The site on this Klebsiella pneumoniae BapA/Bap/LapF family prefix-like domain-containing protein poses a mixed chemical problem. Aliphatic side chains and a tryptophan lie among charged and polar groups, so a binder has to cover nonpolar surface without stranding hydrogen-bonding partners. The binder here is a nanobody, numbered sequentially along its chain. All structures below are modeled, and every effect on binding is a prediction, not a measurement.

Target sequence: MKNINITAKDTGVKYTVDGNLVNLNTQSVVVLHIKREDISSFSRQGNDLVLKINDGSTLTLKDFFVNDANGHHSDLVLQDDDSGALWWLEGAGTSDAHYSLISDI

Starting nanobody sequence: QVQLVESGGGLVQAGGSLRLSCAASGFTVDDYFSAWYRQAPGKEREWVAAILPHSFFTKYADSVKGRFTISRDNAKNTVYLQMNSLKPEDTAVYYCYVQNSGKYWGQGTQVTVSA

The predicted pose of the binder on its target:
């Protein structure tokens, strides 16, 4: 996957990575340029968030579920580049996980 | 009991500034997705700004980008909307919205911007 945008939650430092395995060095907001419908599934694998893409590839966000001192983990946002819509994965790692629209189209 | 109380609305001249407050009680606002919406007479409610829980990650509607700033003060359990360079078209009732397991709306605060 290309153009993965990462923002550190505590410092606001931003960087961009490409690949199918992303190491998160600190709790981050991860923005993927992909539509919700193009992700077939997501799951928690230990401390990692694993996404299966409809093309058969996988994306692993390593240490996504590692908590900071206050008990907070990283967050995932999907950006639909066609519409500009931003979808936040609410409740990641729980049975109640779902996407919430956080921008107006 | 979960409550959101908006304040800070009023009448202001074009080019002026206002700060809206959304004071939360019965829950920790930092654990919630927070947003501001507005509704002008005869129009549909529109999204203005959002802030993710536990972060500085914010997003804005194009019509307010560069003029409005959403923020959170965890010590006061309050979400703010700083509105600068106000225009008559910003006239609306402004609503605070929060979401986690529950979805809660404030009652709204009127902002009127005169030419």
């Amino acid at each position: 996957m290309k153009n993965i945008n990462i923002t550190a939650k505590d410092t606001g430092v931003k960087y961009t990575v490409d690949g199918n395995l992303v190491n998160l060095n600190t709790q981050s907001v991860v923005v993927l340029h992909i539509k919700r419908e193009d992700i077939s599934s997501f799951s928690r694998q230990g401390n990692d968030l694993v996404l299966k893409i409809n093309d058969g590839s996988t994306l692993t966000l390593k240490d996504f579920f590692v908590n900071d001192a206050n008990g907070h983990h990283s967050d995932l946002v999907l950006q639909d580049d066609d519409s500009g819509a931003l979808w936040w994965l609410e409740g990641a790692g729980t049975s109640d996980a779902h996407y919430s629209l956080i921008s107006d189209i | 009991q979960v409550q959101l109380v908006e304040s800070g609305g009023g009448l202001v001249q074009a080019g002026g500034s206002l700060r809206l407050s959304c004071a939360a009680s019965g829950f920790t606002v930092d654990d919630y997705f927070s947003a501001w919406y507005r509704q002008a007479p005869g129009k549909e409610r529109e999204w203005v700004a959002a802030i993710l829980p536990h972060s500085f990650f914010t997003k804005y509607a194009d019509s307010v980008k560069g003029r409005f700033t959403i923020s959170r003060d965890n010590a006061k359990n309050t979400v703010y909307l700083q509105m600068n360079s106000l225009k008559p078209e910003d006239t609306a009732v402004y609503y605070c919205y929060v979401q986690n397991s529950g979805k809660y709306w404030g009652q709204g605060t009127q902002v009127t911007v005169s030419a």

In the starting model, nanobody F33 in CDR1 and L52, P53 and F57 in CDR2 together cover target V29, V31, W88 and I102. Framework W47 lies along target residues 102 to 104, and Q99 in CDR3 hydrogen-bonds to target E90 and S100. All mutations are in the nanobody, and each trial is compared with the working design, the best so far.

## Trial 1

The variant with F to G at position 56 and S to D at position 101 is predicted to bind the target worse. Nanobody F56 (CDR2) rests on target D10, and S101 (CDR3) grazes target E90. The variant has no reliable pose, but glycine may cost packing and aspartate may be repelled by E90. The starting design is kept.

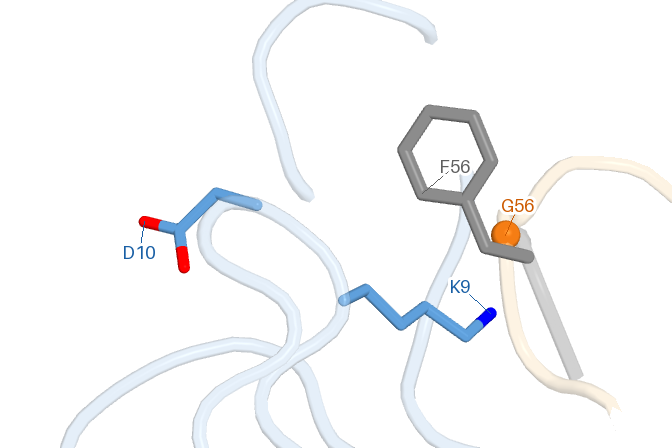
F to G at position 56 near target K9 and D10, with the old side chain in gray, the new residue in orange and target residues in blue. These views use one predicted model apiece and draw its polar contacts as dashes; the description keeps to bonds found in a majority of the models.

## Trial 2

Combining F to Y at position 33, S to Y at 55 and F to L at 57 is likely very detrimental to binding. The original residues meet target W88 and I102, K9, and V29 and V31, respectively. The model cannot place the variant with confidence. Crowding near K9 or thinner coverage of the valines could be responsible, and the mutations are discarded.

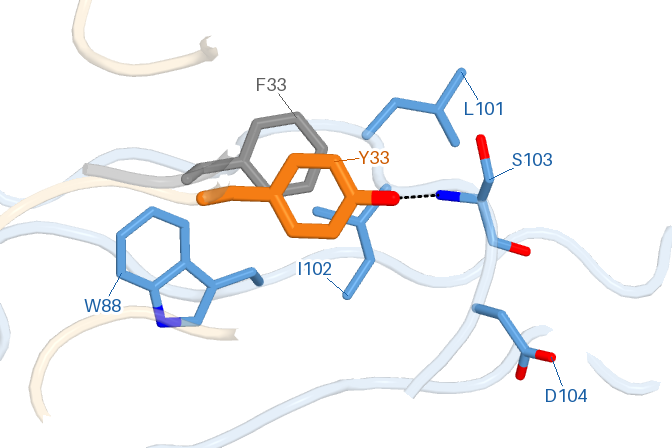
F to Y at position 33, with target W88, I102 and their neighbors.

## Trial 3

According to the model, H to F at position 54, S to R at 55 and F to I at 56 probably impair recognition severely. Nanobody H54 packs against and hydrogen-bonds to target H72, and phenylalanine cannot make that bond. Arginine would also bring positive charge toward target K9. With no dependable pose, these remain conjectures, and the working design stands.

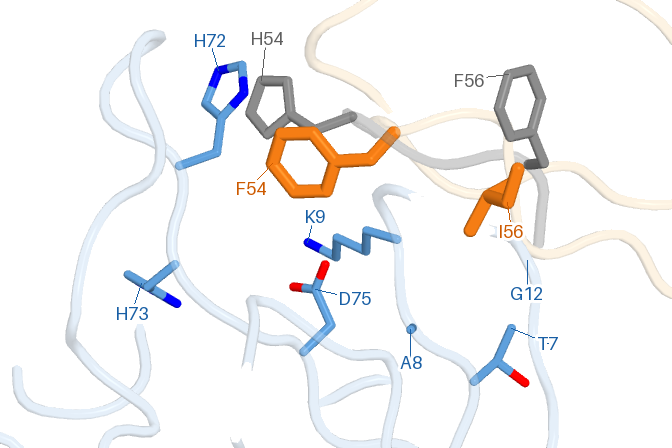
H to F at position 54 and F to I at 56, with target residues including K9, G12 and H72.

## Trial 4

The computed outcome of L to R at position 52, S to W at 55 and F to Y at 57 is a strongly destabilized complex. Nanobody L52 sits against target V29, W88 and I102, a nonpolar setting that should accommodate a charge poorly. The other mutations add bulk near target K9 and a hydroxyl near the valines. No trustworthy pose emerges, and none is retained.

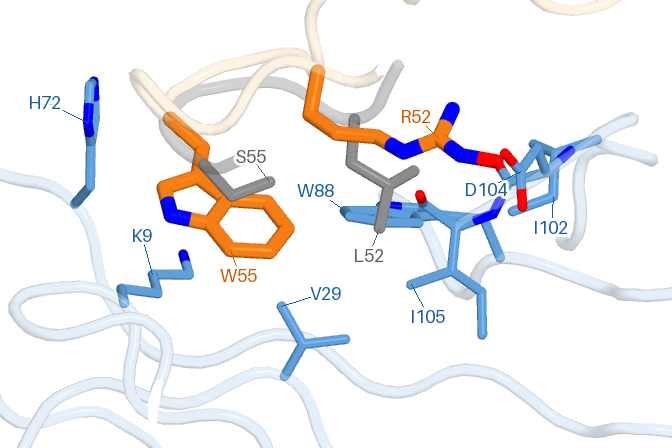
L to R at position 52 and S to W at 55, with target residues including K9, V29, W88 and I102.

## Trial 5

With L to F at position 52, H to N at 54 and K to A at 59, the nanobody is expected to bind worse. Phenylalanine is nonpolar but may be too broad for the leucine's place, while the smaller residues could lose contact with target H72 and L86. The variant's placement is uncertain, and the starting design remains.

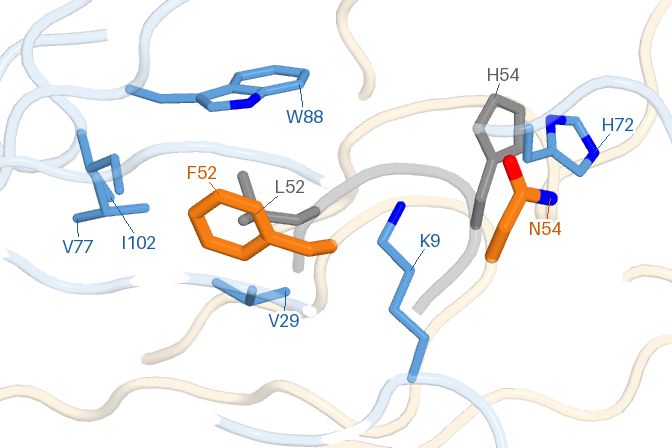
L to F at position 52 and H to N at 54, with target residues including V29, H72 and W88.

## Trial 6

Together, A to G at position 50, K to T at 59 and S to Y at 101 are likely very beneficial for binding. In CDR2, T59 keeps the lysine's packing on target L86 and adds a hydrogen bond to the backbone of target I102. Nanobody A50 and S101 only brush target I102 and E90, and their replacements make no persistent contact.

Threonine suits the spot, offering both a methyl group and a hydroxyl on a short side chain. Its bond is the most visible explanation, although the three mutations are not tested separately. All are carried into the new working design.

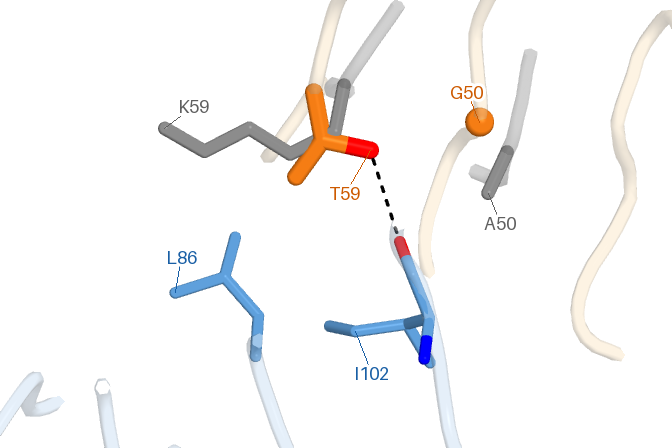
K to T at position 59 and A to G at 50, with target L86 and I102.

## Trial 7

The model suggests that L to T at position 52 with P to M at 53 greatly impairs recognition. Both original residues lie against target W88, and L52 also reaches target V29 and I102. No pose is well supported. Threonine presumably covers less of this patch, and losing proline may loosen CDR2. The trial 6 design is kept.

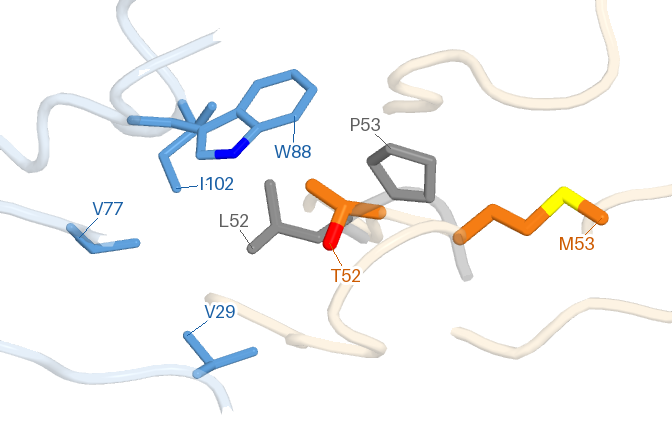
L to T at position 52 and P to M at 53, laid onto the earlier design's pose, with target V29, V77, W88 and I102.

## Trial 8

Introducing F to Y at position 33 and F to I at 56 is predicted to stabilize the complex. Nanobody Y33 preserves the ring's packing on target W88 and I102 and gains a hydrogen bond to the I102 backbone, presumably through its hydroxyl. At position 56, contact shifts from target D10 and T11 to G12, whose lack of a side chain may allow a close approach.

Both mutations enter the working design, with their separate contributions unresolved. Each also appears in a losing variant (trials 2 and 3), so those losses probably reflect the accompanying mutations or the earlier background.

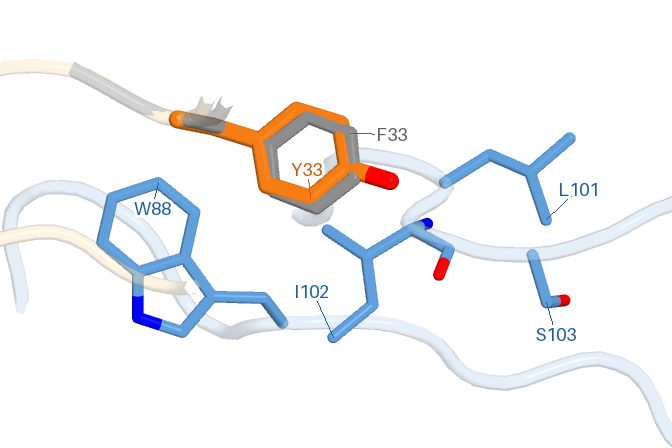
F to Y at position 33, with target W88, L101, I102 and S103.

## Trial 9

The variant with Y to V at position 33 and S to N at 55 is predicted to bind far worse. Nanobody V33 still touches target W88 and I102, but the backbone bond disappears. N55 stays against target K9 and adds a hydrogen bond to target D75.

The changes spread. Nanobody T59 loses its bond to the I102 backbone, I56 leaves target G12, and W47 exchanges packing on I102 for a backbone bond, while Y37 reaches target D104. The new contacts apparently fail to compensate, and the trial 8 design stands.

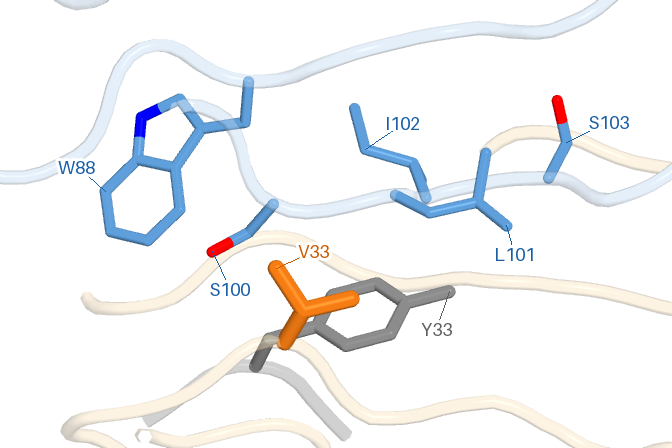
Y to V at position 33, with target W88 and residues S100 to S103.

## Trial 10

Relative to the working design, S to E at position 55 with I to N at 56 is likely very harmful to binding. Glutamate might seem a good partner for target K9, but target D10 and D75 are nearby and could repel it. Asparagine gives up the nonpolar side chain against target G12. The model settles on no convincing pose, and both mutations are dropped.

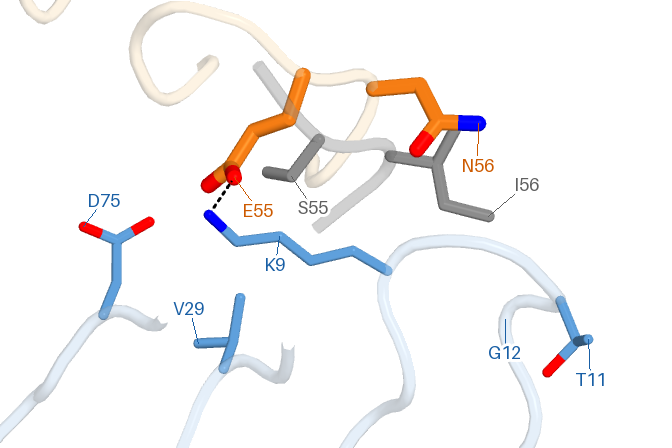
S to E at position 55 and I to N at 56, with target residues including K9, G12 and D75.

## Trial 11

In the model, L to S at position 52, H to T at 54 and Q to Y at 99 probably weaken recognition greatly. Serine offers little to the nonpolar patch around target W88, threonine has no ring to lay on target H72, and tyrosine may not reproduce the glutamine's bond to target S100. The pose is too uncertain to check these ideas, and the working design is unchanged.

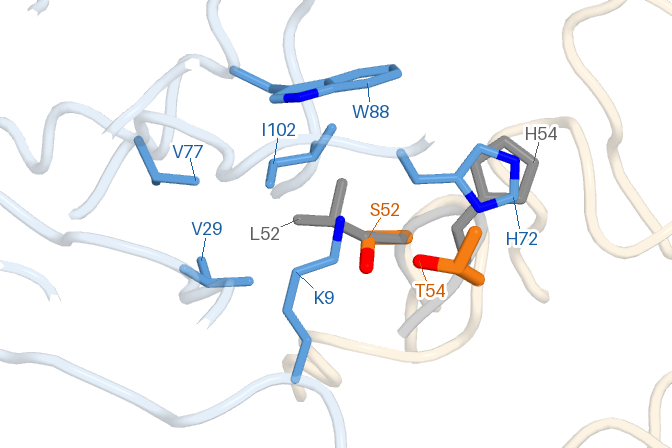
L to S at position 52 and H to T at 54, laid onto the earlier design's pose, with target residues including V29, H72 and W88.

## Trial 12

The predicted result of L to R at position 52, I to L at 56 and Q to T at 99 is a much less stable complex. As in trial 4, arginine replaces a leucine that faces nonpolar target residues, and no credible pose results. Threonine may also be too short to reach target S100. The effect of the conservative change beside target G12 cannot be separated, and nothing is carried forward.

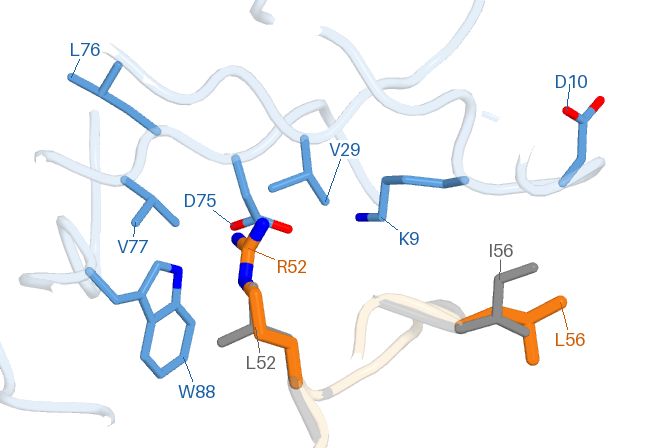
L to R at position 52 and I to L at 56, laid onto the earlier design's pose, with target residues including K9, V29 and W88.

## Trial 13

With Y to I at position 33, P to E at 53 and S to Y at 55, computed binding is far worse. Isoleucine has no hydroxyl for the target I102 backbone, glutamate would put charge against target W88, and tyrosine may crowd target K9. The variant cannot be positioned reliably, and the working design is retained.

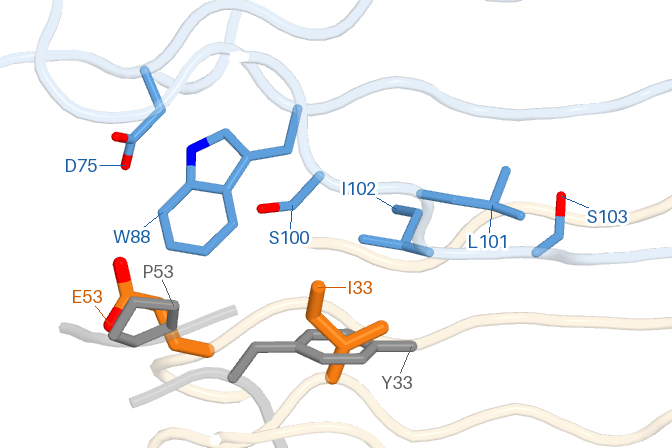
Y to I at position 33 and P to E at 53, with target residues including D75, W88 and I102.

## Trial 14

Pairing L to F at position 52 with T to E at 59 is likely to be highly unfavorable for binding. Phenylalanine again changes the shape presented to target V29, W88 and I102. Glutamate replaces the short, neutral residue that bridges target L86 and the I102 backbone with a longer, charged one. No clear pose shows which matters more, and neither is kept.

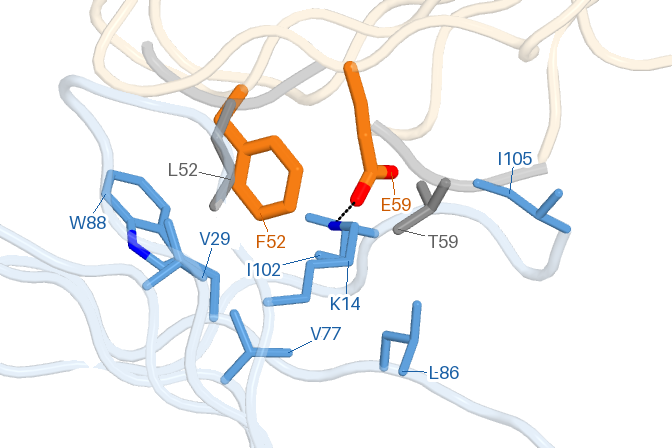
L to F at position 52 and T to E at 59, with target residues including V29, L86, W88 and I102.

## Trial 15

The model indicates that Y to M at position 33 with Q to N at 99 probably impairs recognition severely. Nanobody N99 still bonds to target S100, and M33 packs on target W88, I102 and now L101. However, positions 33 and 59 both lose their bonds to the I102 backbone.

As in trial 9, nanobody W47 bonds to that backbone instead and Y37 meets target D104. The recurrence suggests that Y33 helps hold T59 in register, a role that nonpolar packing alone does not fill. The variant is set aside.

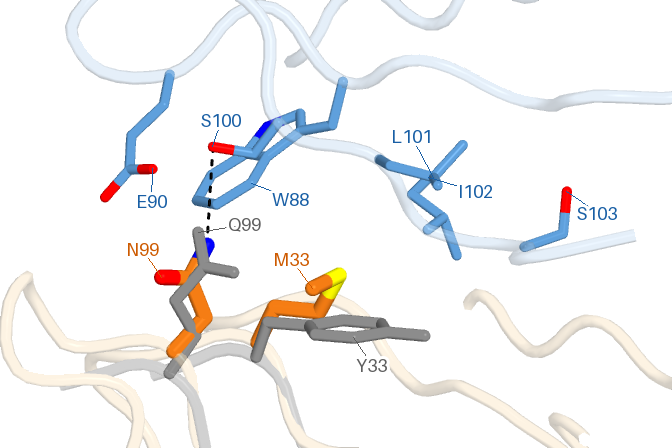
Y to M at position 33 and Q to N at 99, with target residues including W88, S100 and I102.

## Trial 16

Changing Y to N at position 33 and I to W at 56 is expected to destabilize the complex greatly. Asparagine can form hydrogen bonds but lacks the reach and ring that tyrosine brings to target W88 and I102. Tryptophan may be too bulky beside target G12. These are inferences without a secure pose, and the working design stays.

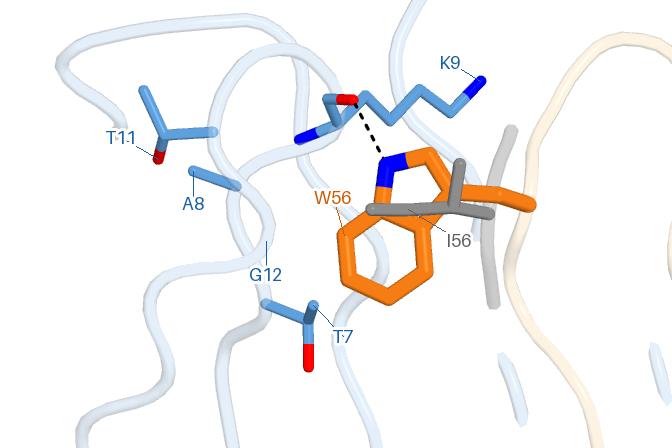
I to W at position 56, with target residues including K9, T11 and G12.

## The final design and what the target favors

The best design overall comes from trial 8. It carries F to Y at position 33, A to G at 50, F to I at 56, K to T at 59 and S to Y at 101. Its interface is modeled with confidence, and it is predicted to bind far better than the starting nanobody.

Final nanobody sequence: QVQLVESGGGLVQAGGSLRLSCAASGFTVDDYYSAWYRQAPGKEREWVAGILPHSIFTTYADSVKGRFTISRDNAKNTVYLQMNSLKPEDTAVYYCYVQNYGKYWGQGTQVTVSA

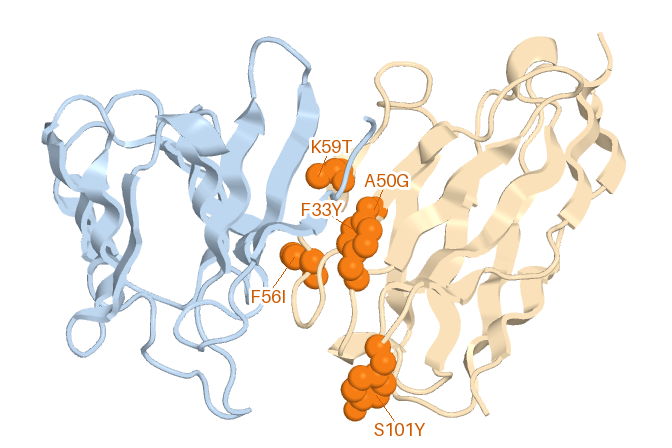
The whole final complex, with the target in pale blue, the nanobody in pale orange and side chains that differ from the start as orange spheres.

The predictions favor a binder that covers the nonpolar patch of target V29, W88 and I102 while hydrogen-bonding to the I102 backbone. On the nanobody, this means an aromatic ring with a hydroxyl at position 33 (Y), a short hydroxyl-bearing residue at 59 (T), a medium aliphatic side chain at 52 (L) and proline at 53. Around this core, nanobody W47 lies along target residues 102 to 104, and F57 covers target T7, V29 and V31. The favored edge has nanobody H54 on target H72, a small S55 by target K9, I56 on target G12 and Q99 bonded to target S100.

The predictions disfavor nonaromatic residues at nanobody position 33, charged, polar or aromatic replacements at 52, larger side chains at 55, and glutamate at 53 or 59. Because every trial changes several residues at once, these preferences are inferred from combinations and are firmest where they recur, at positions 33, 52 and 55.